The target is a DUF1795 domain-containing protein from Corticibacter populi, possibly only one domain of the full protein. Its site is a face of beta strands, with an adjoining helix and loops, where hydrophobic side chains lie among polar and charged ones.

Target sequence: MPAATDLSRRTRQGFVAHHLPPWPLEQGAIKGLWARILLMHSFPVVGGDGQRRVSRLSGTGRAGHVAVLAAALLMLAGCGPKKGEWREVQWDETGLRFQVPCKPKESDKPITLGVLTVPMQMQSCHADGAMYAVASAPLPDLSQVDDALTHWRQSNLQAMGLMEEDGALPAGRTHVPTGALTVPGSLRVQGMGHDRVSDQALHVEALWFAAVRQQQPRIYYAVIYSAEPQPAAAKAFMDGIALP

Starting design, a 76-residue minibinder: MEPALFLRIAKAYHDDDDAAYRRYLREYVRLARSLGLGFDFEELEGVDSTEETVDRPPFFELFMAPSMGLFKPLKR

Co-folded model of the target and the binder:
Amino acid sequence: MPAATDLSRRTRQGFVAHHLPPWPLEQGAIKGLWARILLMHSFPVVGGDGQRRVSRLSGTGRAGHVAVLAAALLMLAGCGPKKGEWREVQWDETGLRFQVPCKPKESDKPITLGVLTVPMQMQSCHADGAMYAVASAPLPDLSQVDDALTHWRQSNLQAMGLMEEDGALPAGRTHVPTGALTVPGSLRVQGMGHDRVSDQALHVEALWFAAVRQQQPRIYYAVIYSAEPQPAAAKAFMDGIALP
Amino acid sequence: MEPALFLRIAKAYHDDDDAAYRRYLREYVRLARSLGLGFDFEELEGVDSTEETVDRPPFFELFMAPSMGLFKPLKR
Repeated sequence: MPAATDLSRRTRQGFVAHHLPPWPLEQGAIKGLWARILLMHSFPVVGGDGQRRVSRLSGTGRAGHVAVLAAALLMLAGCGPKKGEWREVQWDETGLRFQVPCKPKESDKPITLGVLTVPMQMQSCHADGAMYAVASAPLPDLSQVDDALTHWRQSNLQAMGLMEEDGALPAGRTHVPTGALTVPGSLRVQGMGHDRVSDQALHVEALWFAAVRQQQPRIYYAVIYSAEPQPAAAKAFMDGIALP
Repeated sequence: MEPALFLRIAKAYHDDDDAAYRRYLREYVRLARSLGLGFDFEELEGVDSTEETVDRPPFFELFMAPSMGLFKPLKR
């Protein structure tokens, strides 16, 4: 099978380049790698000059009017779910439906996964001592799903100190959300790890999976971090993940 | 008991508490540098040696890249 032409792409460096990045990820001593990823322009940066002027309006009766307007706006915004209340989020761009006890912030950034650079998108929030995140990126082609999920899982687990002592990946358990592909990398892992930078304990429950949406393969990651296990919250979060 | 720094950064970010976020992130960067790990925070800190110019440490990398960015070798 010659897959020669177009598929040559994976026969040459592409194929070899699926050698993991590995673990030691650190060993991949690649300088400045992330710097060449132009920050996705979805960051909501505003020039900081305006804020400094605001501090001088500490004022008086005028400040009172501003405070009343701000309070009114906050009351209007508060008509939706409150922090701590679980709400369902439909993430139309990725097809993911999930639930979290807080209003997520969106962000996105190009990320390198092995030799692929993918436009990764994330929604995350924090409530009750836990940080929740979901992330997704498209892949160029379905044949890359297995390697991408493996690299992602290996990198995440290594970073959080959840690899076995002999360097093996923990077995994890199979978890295929509704609507997702049944692939070997559809795995759920939990454990008490630690953040390698601070060496502080961190409980992690994580799920990797993949799907095809509108003829495009996508990989997904869902994670809850907390100082100690929160089994009810983790179950609610993980059970709420689907691709309707 | 005080939550891990990783979680304190996440909380400050999501609460829009910029002062706490920058303070915790600066400590995190300091620890990462002492280990030779992490993504390149130097571009953000090297722009200005004062805290007011750290416009945006990339929160995204802390949570999507604990494996992909935080543990990459630092740019020397």

All structures and effects on binding described here are computed estimates rather than measurements. Edits always refer to the binder, and each step is made on, and compared with, the best design so far, initially the starting design.

With E52->L + M68->F, the binder may well bind the target about as before. Binder position 52, in helix 3, makes no steady contact in either form. In helix 4, M68 lies against target I111 and W152, and the phenyl ring also reaches target L113 and M120. The binder shifts, and the wider hydrophobic contact brings no clear predicted gain, so the edits are dropped.

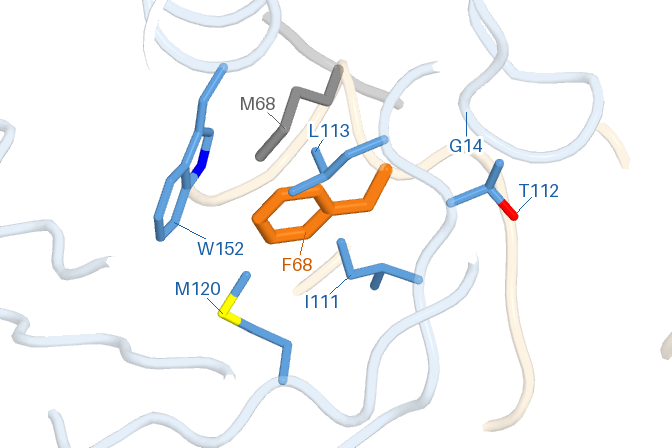
M68->F near target I111, L113, M120 and W152, with the old side chain gray, the new one orange and target residues blue, as in all close-ups. Dashes in these pictures mark polar contacts in a single prediction; the text counts only contacts that most of the models share.

If D55->H + R56->N goes ahead, the best design so far is expected to be roughly matched. Neither helix 3 position holds a steady target contact before or after, which probably explains why losing both charges matters little. Neither edit is kept.

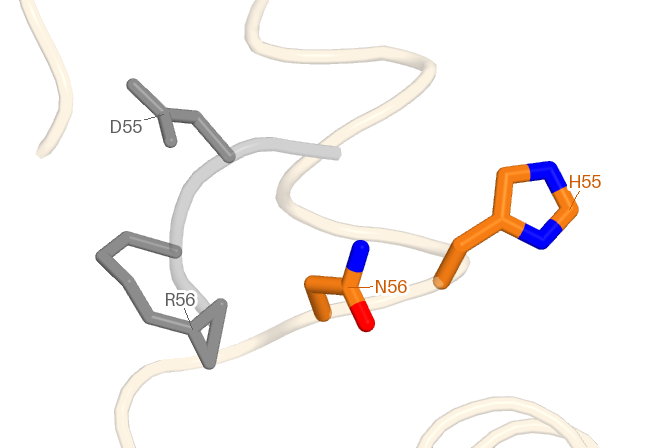
D55->H + R56->N, with no target residue close enough to draw.

Predicted affinity for the F60->Y + P73->S variant stays about the same. Binder F60, in helix 4, rests on target S107 and M122, whereas the more polar tyrosine finds no steady partner in the shifted pose. Position 73, in strand 2, has none either way. The lost packing may be dispensable at this stage. Both edits are set aside.

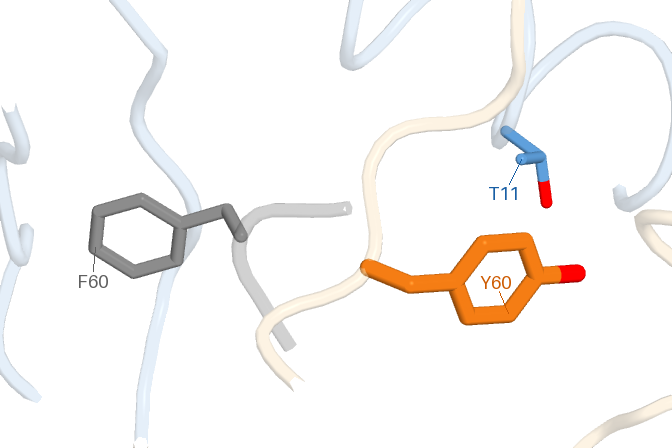
F60->Y, with target T11 drawn.

The binder carrying L37->W + P73->I is predicted to perform much like the best design so far. In strand 1, binder L37 touches target R196, and the larger tryptophan covers target V197 too. Position 73 again lacks a steady contact. Extra bulk against this target loop appears to add little, and the pair is discarded.

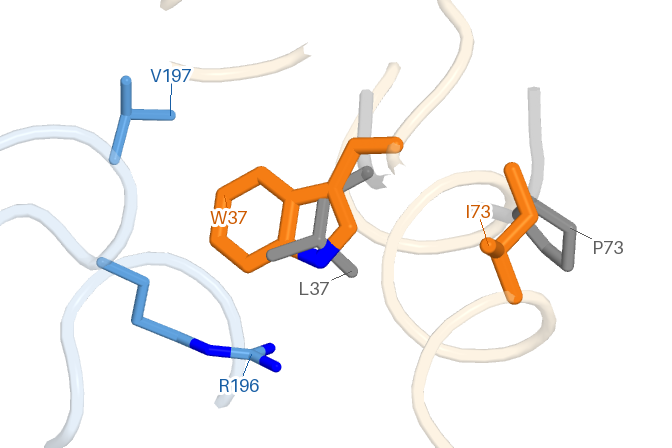
L37->W + P73->I, with target R196 and V197.

With L35->M + E52->I + E61->Y, the binder may well bind just as avidly as before. Methionine in helix 2 preserves leucine's hydrophobic contact with target V197, and position 52 still has no steady partner. In helix 4, tyrosine meets target K109, which E61 does not steadily touch in the starting design. A ring can lie along a lysine's hydrocarbon chain, but no benefit is apparent, and the edits are dropped.

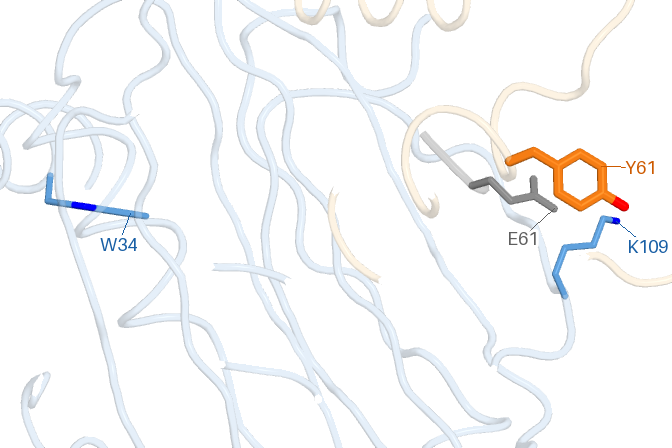
E61->Y, with target W34 and K109.

If D40->A + K72->R + K75->R goes ahead, the best design so far should be about equalled in predicted binding. Binder positions 40 (loop) and 72 (strand 2) have no steady contacts in either form, and loop position 75 loses only a glancing touch on target A35. As the pose shifts, binder F41 reaches target K109 and binder F63 reaches target M122 and A133, without evident advantage. Nothing is carried forward.

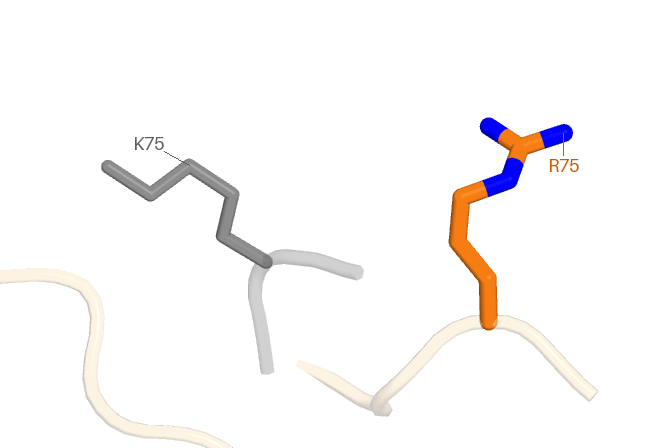
K75->R, with no target residue close enough to draw.

Predicted affinity for the K11->S + H14->Y variant goes down. Both positions are in helix 1. The short serine scarcely reaches target H126, against which K11 packs. Tyrosine keeps the histidine's neighbours, target K105, S124, C125, H126 and M131, and a hydrogen bond to S124, but loses the bonds to the backbone of S124 and C125. Binder Y13 also loses its backbone hydrogen bond to target K105. The bulkier ring, the shortened residue 11 or both may unsettle this polar edge. The pair is rejected.

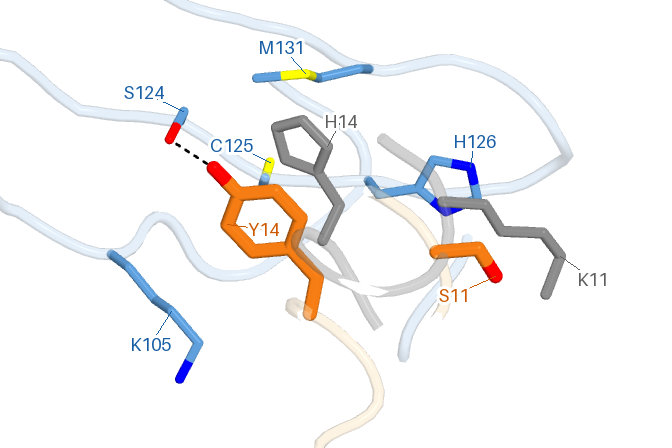
K11->S + H14->Y, with target K105, S124, C125, H126 and M131.

The binder carrying D15->E + F60->W + K75->Q is predicted to be on a par with the best design so far. Glutamate in helix 1 retains aspartate's salt bridge to target K83. Tryptophan keeps target M122 and trades S107 for K109 and I111, while position 75 loses its faint contact. These look like even exchanges, and none is kept.

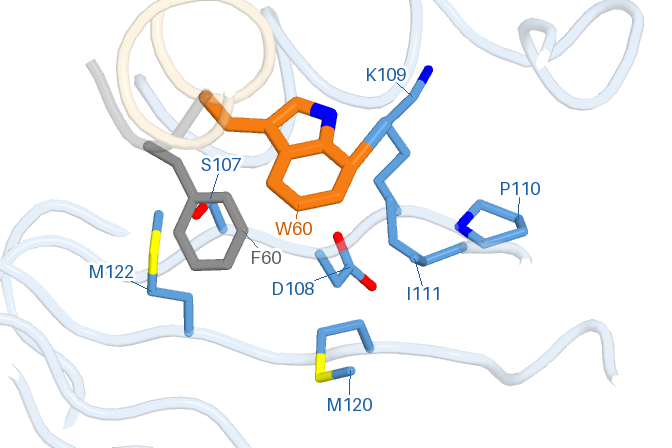
F60->W, with target S107 to I111, M120 and M122.

With L37->I + E61->D, the binder may well hold the target about as before. Isoleucine gives up target R196 and only grazes V197. Aspartate forms a salt bridge with target K109, and binder F63 gains target M122. The gains and the loss may cancel, or each may be small. The starting design remains the best design so far.

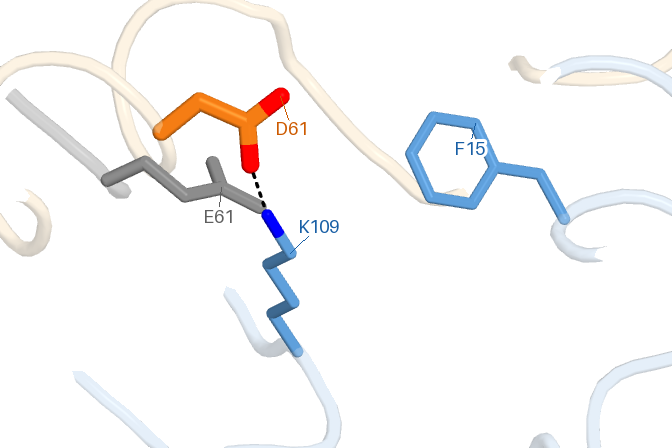
E61->D, with target F15 and K109.

If E43->Q + K75->R goes ahead, the best design so far is again expected to be matched. Binder loop position 43 has no steady partner here, charged or neutral, and position 75 loses only its marginal contact. Little changes at the interface through these side chains, and the edits are left behind.

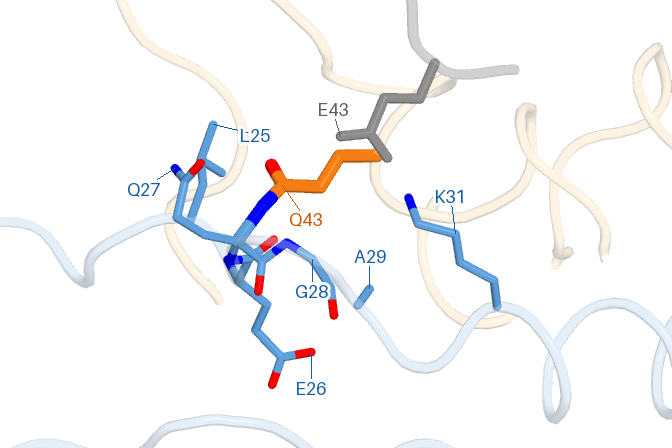
E43->Q, with target L25 to A29 and K31.

Predicted affinity for the P58->S + M64->F variant goes up. Loop position 58 makes no steady contact in either form. In helix 4, M64 touches target M122 and Y221, whereas phenylalanine sits among target I111, M120, M122 and A135. The pose shifts, and binder F63 gains target M122, A133 and Y221, while binder F6 loses target L202. A rigid ring plausibly fills this hydrophobic patch better, although removing the proline could also help the helix settle. Both edits are carried forward.

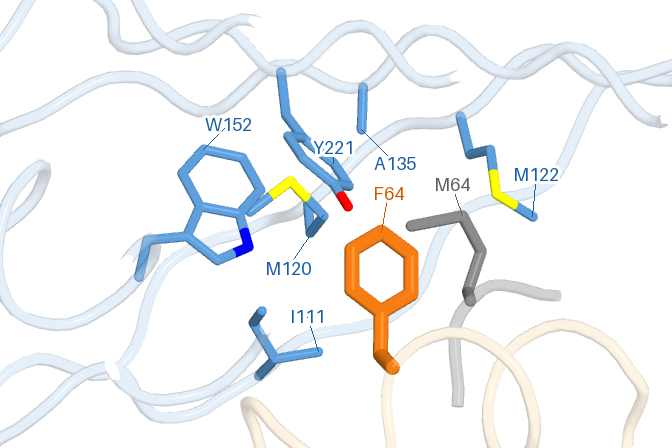
M64->F, with target I111, M120, M122, A135, W152 and Y221.

The binder carrying H14->N + D40->A + P66->F is predicted to outperform the best design so far. In helix 4, P66 touches only target A159, while phenylalanine reaches target M160, D195, L202 and Y225, a largely hydrophobic group suited to a ring. Asparagine 14 keeps only target C125 and H126 and replaces the histidine's hydrogen bonds with one to the H126 backbone. The bonds lost in the H14->Y step thus seem not to be essential in themselves. Position 40 still has no steady contact. Binder S67 now bonds to target N156 through its backbone, and binder M68 trades target I111 for S155. F66 is a plausible contributor, but its effect is not isolated. All three edits are kept.

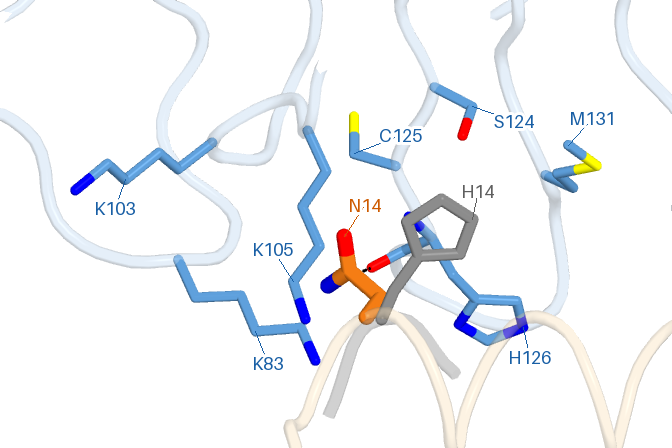
H14->N, with target K83, K103, K105, S124, C125, H126 and M131.

With F66->Y + M68->Y, the binder may well bind the target less avidly. Y66 keeps the phenylalanine's neighbours and adds a hydrogen bond to the backbone of target H194. Y68 keeps target L113 and W152, leaves S155 and hydrogen-bonds to H151. However, the pose shifts, binder F63 loses target Y225, binder L31 loses target V197, and binder S67 loses its bond to target N156. Fitting the hydroxyls may cost more in packing and shed water than their bonds repay. The edits are rejected.

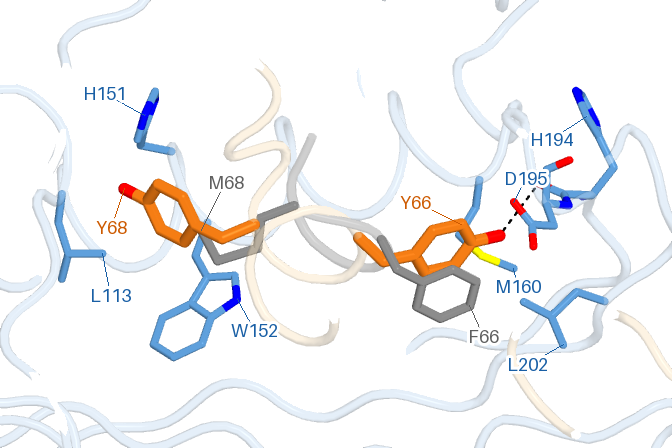
F66->Y + M68->Y, with target L113, H151, W152, M160, H194, D195 and L202.

If G38->D + P57->I goes ahead, the best design so far is predicted to be outperformed. Neither position 38 (strand 1) nor 57 (loop) steadily touches the target before or after, so their own contacts do not explain this. Elsewhere, binder F41 gains target I111, binder E43 forms a salt bridge with target K109, and binder F64 reaches target W152, while binder L31 loses target V197. Replacing glycine and proline alters backbone preferences, which may position these side chains better. Both edits are carried forward.

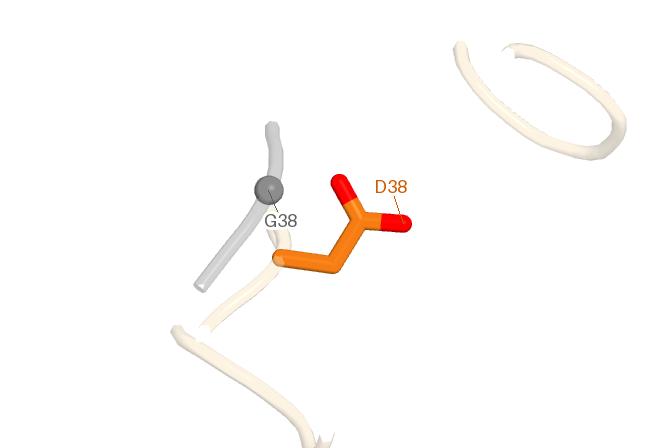
G38->D, with no target residue close enough to draw.

Predicted affinity for the A4->S + E61->D variant stays about the same. Serine, in the binder's first loop, rests on target Q200 as alanine does. E61 by now forms a salt bridge with target K109, and aspartate preserves it, so either acid appears to serve. Binder F41 loses target I111 and binder F64 loses target W152 without a clear penalty. The edits are not kept.

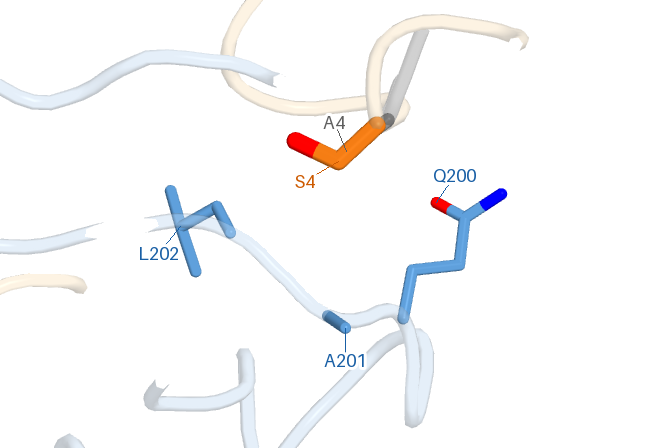
A4->S, with target Q200, A201 and L202.

The best design overall carries H14->N + G38->D + D40->A + P57->I + P58->S + M64->F + P66->F. It is predicted to bind far better than the starting design, and its interface is modelled with confidence.

Final design: MEPALFLRIAKAYNDDDDAAYRRYLREYVRLARSLGLDFAFEELEGVDSTEETVDRISFFELFFAFSMGLFKPLKR

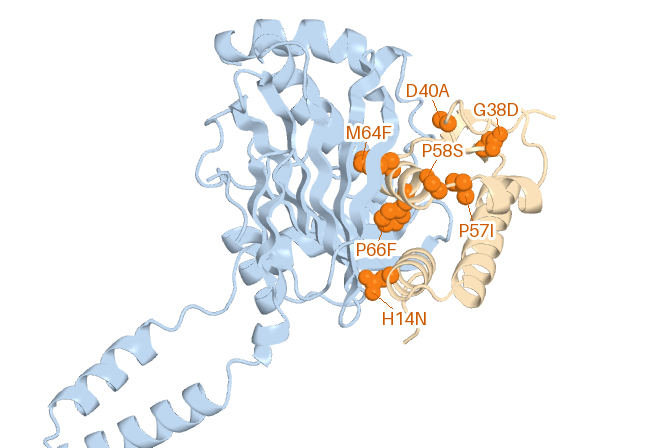
The final complex, with the target pale blue, the binder pale orange and side chains that differ from the start as orange spheres.

For this target, the predictions favor a hydrophobic, largely aromatic face on binder helix 4. F59, F60 and F63 cover target M122 and its surroundings, F64 meets target I111, M120 and W152, and F66 lies against target M160, L202 and Y225. M68 suffices beside target L113 and W152. Phenylalanine at 64 and 66 and the loss of prolines at 57, 58 and 66 all accompany predicted gains, though always alongside other edits.

Around this core, the favored design places binder L7 against target L202 and Y225, and binder Y28, L31, A32 and L35 against the target loop from D195 to S198. Binder K11 and a compact, polar N14 meet target H126. Acidic side chains pair with target lysines, binder D16 with K105 and binder E43 and E61 with K109.

The predictions disfavor tyrosine at 14 combined with serine at 11, and tyrosines at both 66 and 68. Larger rings at 37 or 60 show no evident benefit, and added contacts or hydrogen bonds alone do not ensure better predicted binding.